Q: What surface of the target does this minibinder cover? The target is the 16S rRNA (guanine(966)-N(2))-methyltransferase RsmD.

Target sequence: MLRIIAGKYRGRKIATGKHLTARPTMGVVREAIFNILSSRKPIYNLNVLDLFCGSGSFSFEALSRGAKHAFMVDSDYYNLQLPKKTAEDLDITNNITLVCCSADRLPRPISKCDIVFIDPPYNSGLVDSTLDGLALSGWLNDDALIILEIKKDEDFKYNKNFNVVLERTYGIAKIIVFVQQCD

Starting binder sequence: SKYSVSMIIDYANSDVVFSAYNADGDQIFEEPYPMDNNKPDFKAKIEGDILTVISPEGKEYKYKLSEYKKQ

A: It covers an exposed strand of the target, Ile96 to Cys100, the following loop out to Ile110, and nearby helix residues including Tyr77, Lys84 and Thr93. The binder's first strand pairs with the target's strand through backbone hydrogen bonds. All structures and binding effects discussed here are computed, not measured.

Q: What does the replacement M7K do to the starting design?

A: Computed binding goes down. In the binder's first strand, Met7 rests against the target's Tyr77 and Cys100, and its backbone bonds to that of Cys100. With lysine, the binder cannot be placed reliably. Lysine is similarly long and flexible, so its charge is the likely misfit in this largely nonpolar spot. The starting design remains the running best.

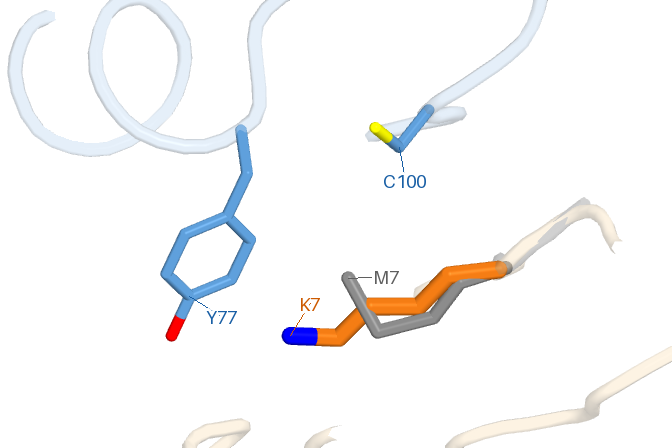
M7K is overlaid on the earlier pose, with the old side chain gray, the new one orange, and the target's Tyr77 and Cys100 blue. Only one of the repeated predictions is pictured each time, with dashes for its possible hydrogen bonds; the text follows the consensus of the predictions, so the two can differ.

Q: How about I8Y, next door?

A: That is a predicted loss. The binder's Ile8 nestles against the target's Val99, Pro107 and Ile110, and the tyrosine variant has no dependable pose. A compact, branched hydrocarbon probably fits this patch better than a long ring with a polar tip.

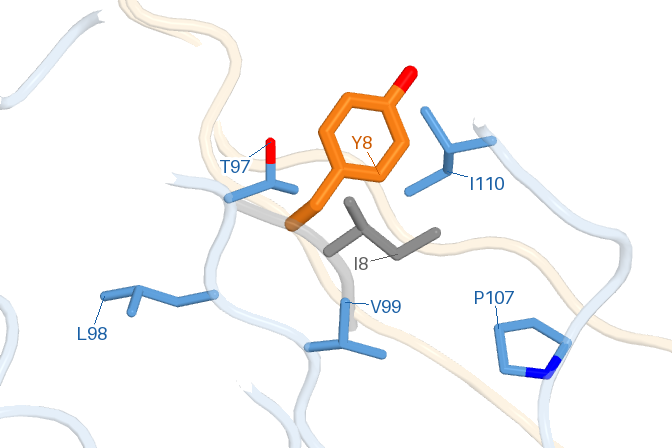
I8Y is shown with the target's Val99, Pro107 and Ile110 and their neighbours.

Q: And S4A, earlier in the same strand?

A: Computed binding goes down again. The binder's Ser4 only grazes the target's Arg105, yet alanine leaves the placement uncertain. The hydroxyl may be useful, but so faint a contact does not explain the loss.

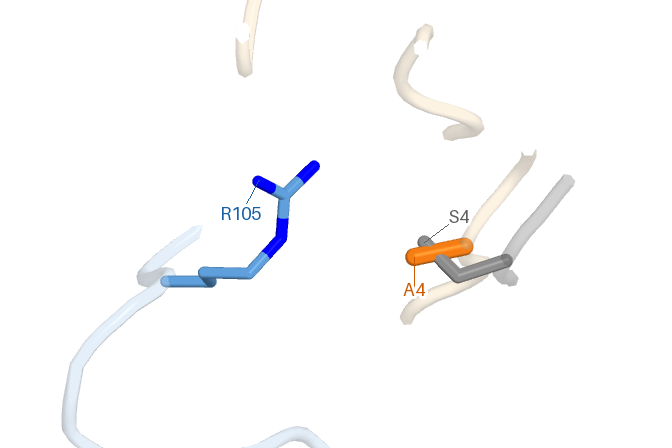
S4A appears beside the target's Arg105.

Q: What happens with S6A?

A: It gives a large predicted gain and becomes the running best. Ser6, in the binder's first strand, only brushes the target's Cys100, Cys101 and Pro107, whereas alanine settles against Pro107. Elsewhere, the binder's Gln71 gains a backbone hydrogen bond to the target's Arg108, and its Ile8 loses contact with the target's Ile110. Burying a hydroxyl without a partner is costly, so a plain methyl group plausibly suits this space better.

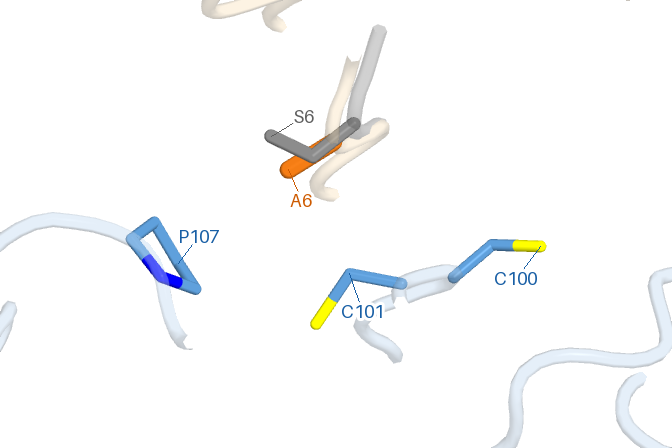
S6A is shown with the target's Cys100, Cys101 and Pro107.

Q: From that design, what does A6Y do?

A: Computed binding goes down sharply. The fit of the binder's Ala6 against the target's Pro107 gives way to an uncertain pose. There seems to be too little room here for an aromatic ring, and alanine stays.

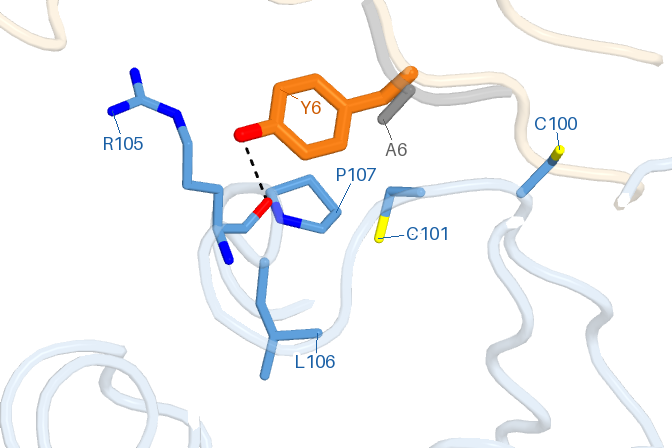
A6Y is drawn among the target's Cys100, Cys101, Arg105, Leu106 and Pro107.

Q: How does I9N fare?

A: It brings a large predicted loss. Ile9, in the binder's first strand, lies against the target's Leu98 and pairs with it backbone to backbone. The variant has no trustworthy placement. Asparagine could in principle keep the backbone bond, but it is polar and less inclined to form strands, so it may undermine both packing and pairing.

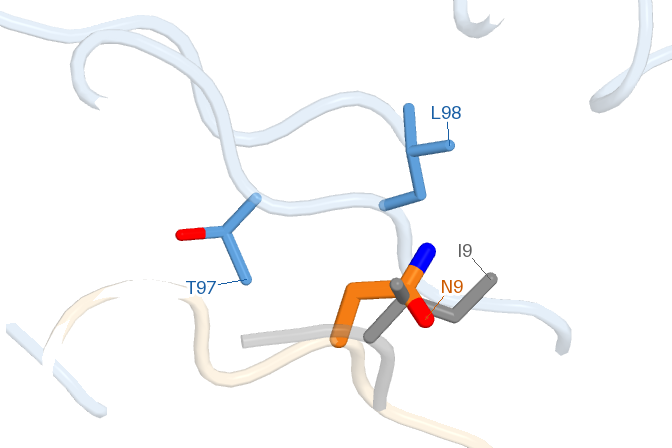
I9N is overlaid on the earlier pose beside the target's Thr97 and Leu98.

Q: What about M7A?

A: Computed binding goes down a long way. Where the binder's Met7 meets the target's Tyr77 and Cys100, alanine yields no clear arrangement. It adds no charge, so the likely problem is lost reach. Together with M7K, this suggests a need for both length and nonpolar character.

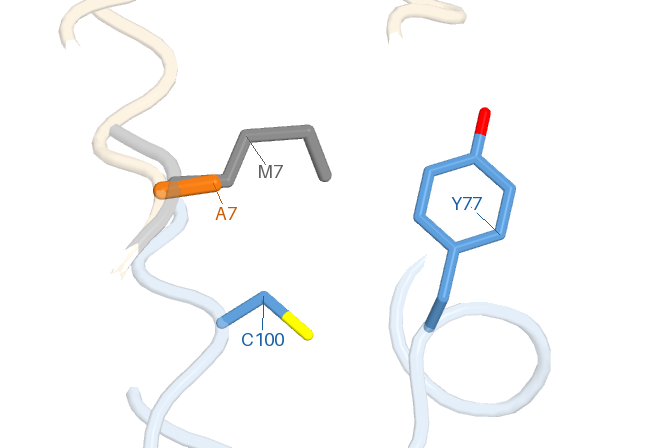
M7A is shown next to the target's Tyr77 and Cys100.

Q: And I8M together with I9N?

A: The pair is a large predicted loss. In the running best, the binder's Ile8 touches the target's Val99 and Pro107, and its Ile9 the target's Leu98; the variant cannot be positioned with confidence. I9N alone already costs heavily, so this says little about methionine at position 8.

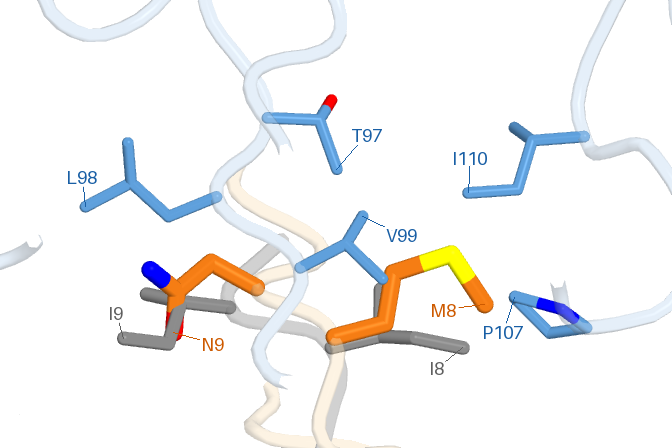
I8M and I9N are overlaid on the earlier pose near the target's Leu98, Val99, Pro107 and Ile110.

Q: What comes of Y11Q?

A: Computed binding goes down steeply. Tyr11, in the loop after the binder's first strand, spreads over the target's Thr93, Ile96 and Leu98. With glutamine, no reliable pose emerges. A flexible polar amide is probably a poor substitute for a broad ring on this mostly nonpolar surface.

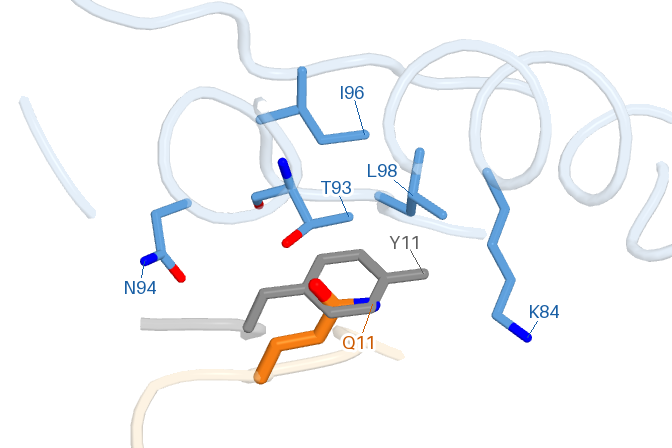
Y11Q is shown with the target's Lys84, Thr93, Asn94, Ile96 and Leu98.

Q: How does the variant with M7K and D41S compare?

A: It shows a large predicted loss, and its placement is unresolved. Beforehand, the binder's Met7 sits on the target's Tyr77 and Cys100, while its loop residue Asp41 only skims the target's Tyr77, Gln81 and Lys84. M7K is unfavorable by itself in the starting design, so the part played by D41S is unknown.

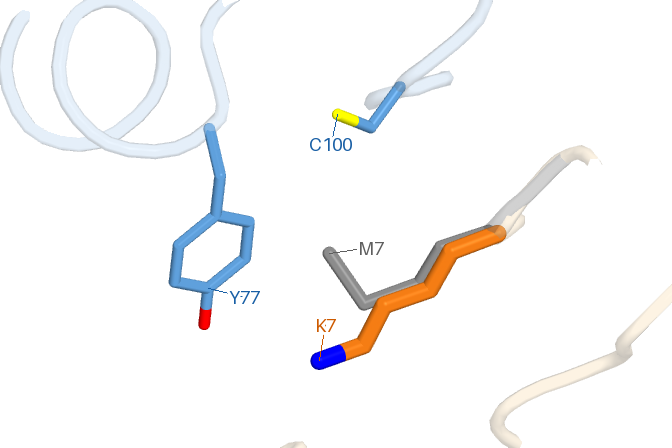
The M7K replacement is drawn with the target's Tyr77 and Cys100.

Q: What about Y21F with Q27I?

A: Computed binding goes up, and both join S6A in the running best. Tyr21, in the binder's second strand, contacts the target's Pro107; phenylalanine reaches Arg105 and Leu106 as well. The binder's loop residue Gln27 leans on the target's Arg108; isoleucine also covers Pro107.

Elsewhere, the binder's Ser4 gains a hydrogen bond to the target's Arg105. The target's Arg108 recovers a salt bridge with the binder's Glu30, seen in the starting design, and loses the backbone bond with Gln71. More nonpolar surface around the proline plausibly helps, though neither replacement can be credited alone.

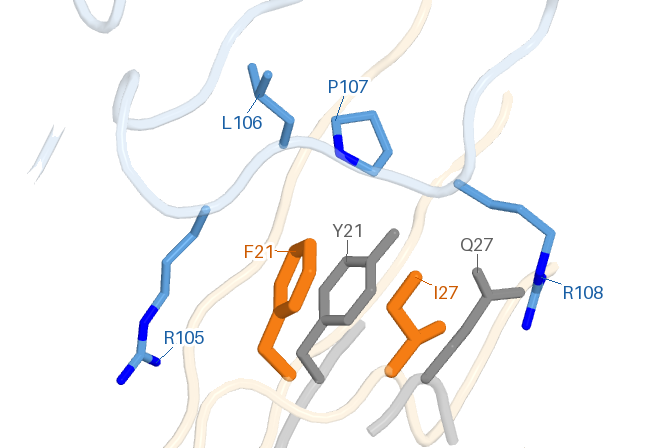
Y21F and Q27I are shown along the target's Arg105, Leu106, Pro107 and Arg108.

Q: And A6E combined with E30Y?

A: The predicted loss is large. In the running best, the binder's Ala6 fits against the target's Cys101 and Pro107, and Glu30, in its third strand, forms the salt bridge with the target's Arg108. The variant has no settled pose. Crowding a charge into position 6 could be responsible, as could removing the salt bridge, or both.

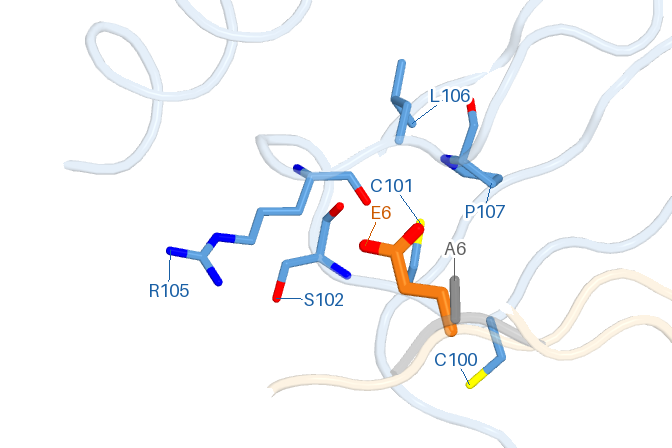
A6E is overlaid on the earlier pose near the target's Cys100, Cys101 and Pro107.

Q: What does D15R do?

A: It gives a predicted gain and is carried into the running best. Position 15 lies in the binder's second strand, and neither aspartate nor arginine keeps a consistent contact with the target. The charge reverses, but the contacts do not explain the gain.

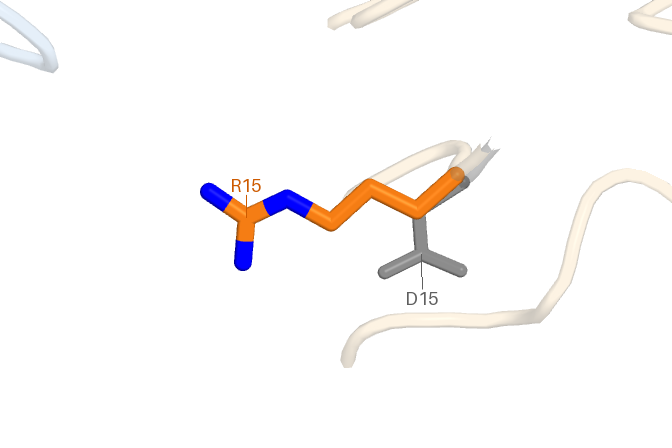
D15R is shown with no target residue near enough to be drawn.

Q: How does A6W turn out?

A: Computed binding goes down by a wide margin. The binder's Ala6 sits against the target's Pro107, and with tryptophan the complex is no longer clearly defined. As with tyrosine, excess bulk is the likely cause.

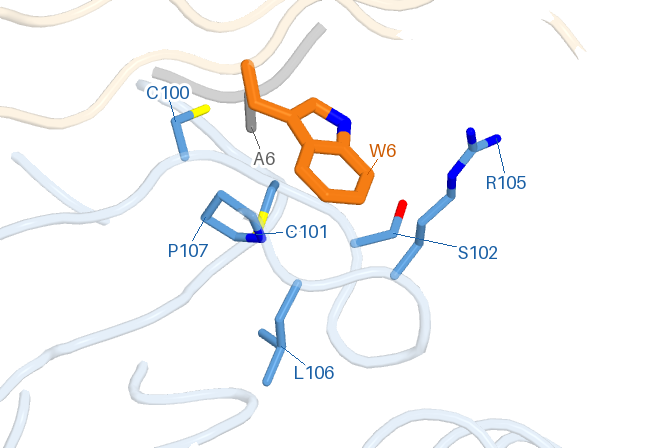
A6W is drawn among target residues including Cys100, Cys101, Arg105 and Pro107.

Q: And Y11D?

A: That is a large predicted loss too. The ring of the binder's Tyr11 covers the target's Thr93, Ile96 and Leu98, while aspartate gives no credible placement. It is short and charged, so it probably leaves that surface uncovered and resists being drawn out of water.

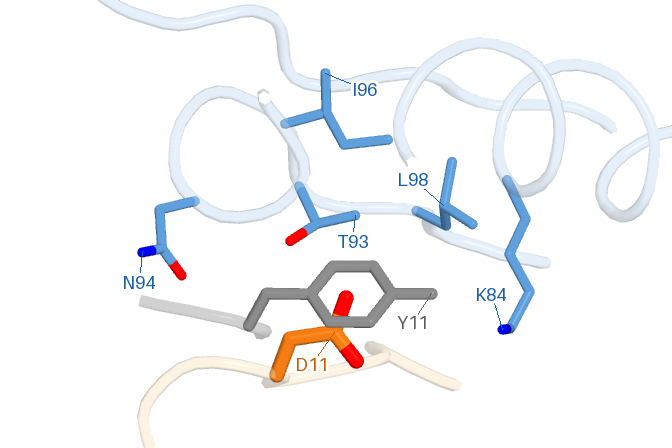
Y11D appears with the target's Lys84, Thr93, Asn94, Ile96 and Leu98.

Q: What about Y11V at the same position?

A: Computed binding goes down heavily. This variant does have a pose, in which the binder's Val11 hardly reaches the target's Thr93 and loses Ile96 and Leu98. The binder's Ala6 picks up the target's Cys101, and its Asp41 trades a salt bridge with the target's Lys84 for a hydrogen bond to Tyr77. Being nonpolar is apparently not enough: all the replacements at position 11 point to the ring's size and reach.

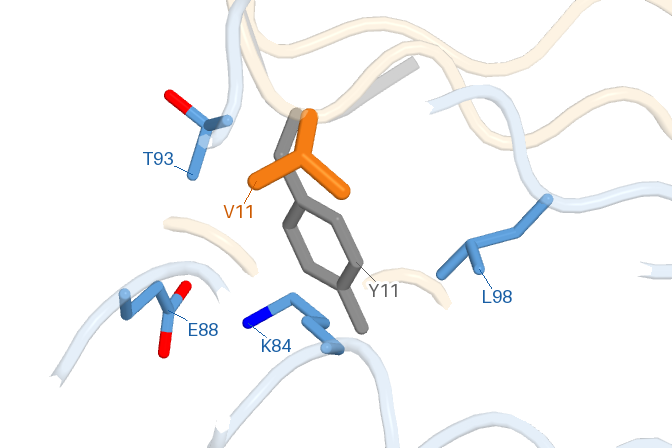
Y11V is shown with the old binder overlaid on the new pose, near the target's Lys84, Glu88, Thr93 and Leu98.

Q: How do A12V and A23G do together?

A: They give a predicted loss. Both lie in binder loops. Ala12 has only a glancing contact with the target's Asn94, which valine makes firmer, and position 23 keeps its backbone hydrogen bond to the target's Arg105. These contacts do not account for the loss. Valine might strain its loop or glycine loosen the other, but the effects cannot be separated.

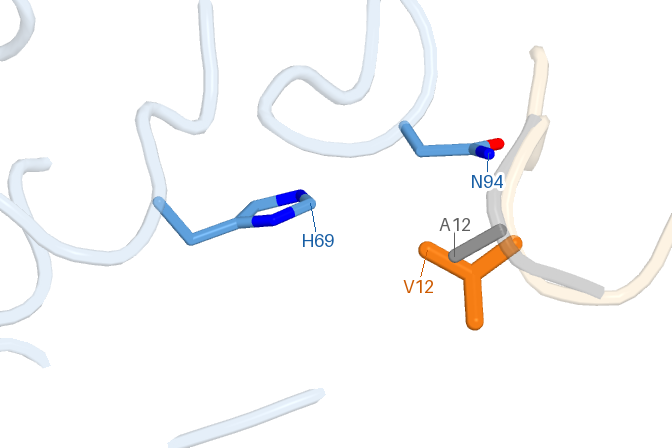
A12V is drawn with the target's His69 and Asn94.

Q: What is the effect of S4Y?

A: Computed binding goes down. The binder's Ser4 is only in light contact with the target's Arg105, and tyrosine presses against it. However, Arg105 loses its packing with the binder's Phe21 and its backbone hydrogen bonds with Asn22 and Ala23, while the binder's Asp41 gains a hydrogen bond to the target's Tyr77. The new ring seems to displace more useful contacts than it adds.

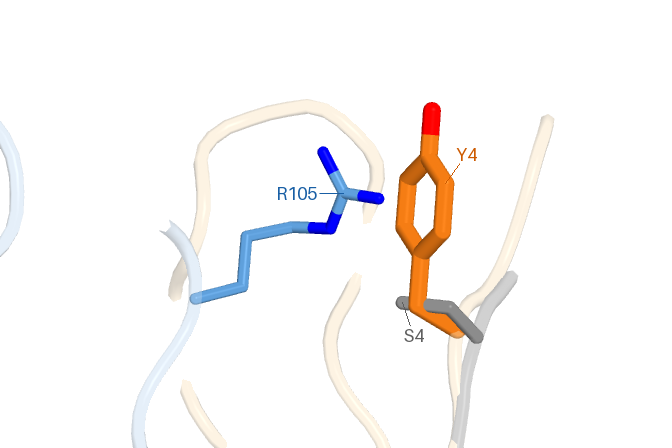
S4Y is shown beside the target's Arg105.

Q: Which design is the best overall?

A: The one carrying S6A, D15R, Y21F and Q27I. It shows a large predicted gain over the start, and its interface is modelled with confidence.

Its sequence: SKYSVAMIIDYANSRVVFSAFNADGDIIFEEPYPMDNNKPDFKAKIEGDILTVISPEGKEYKYKLSEYKKQ

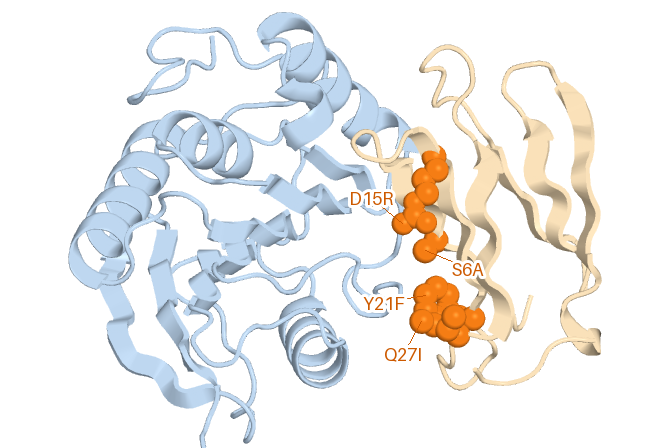
The whole final complex is shown with the target pale blue, the binder pale orange, and the side chains that differ from the start as orange spheres.

Q: So what does this target want from a binder?

A: The predictions favor a binder strand that pairs with the backbone of the target's Leu98 and Cys100 and carries nonpolar side chains of matching size. On the binder, that means small Ala6 against the target's Pro107, long Met7 against Tyr77 and Cys100, and branched Ile8 and Ile9 against Val99 and Leu98 respectively. Just beyond, the binder's Tyr11 supplies a ring to cover the target's Thr93, Ile96 and Leu98.

Around the target's Arg105 to Arg108, they favor the binder's Phe21 and Ile27 as a pair, with the backbone bonds from binder positions 22 and 23 left intact. They also prefer arginine to aspartate at binder position 15, for no reason evident in the contacts.

On the binder, the predictions argue against bulk or a hydroxyl at position 6, lysine or alanine at 7, tyrosine at 8, asparagine at 9, loss of the ring at 11, and exchanging Ser4 for alanine or tyrosine.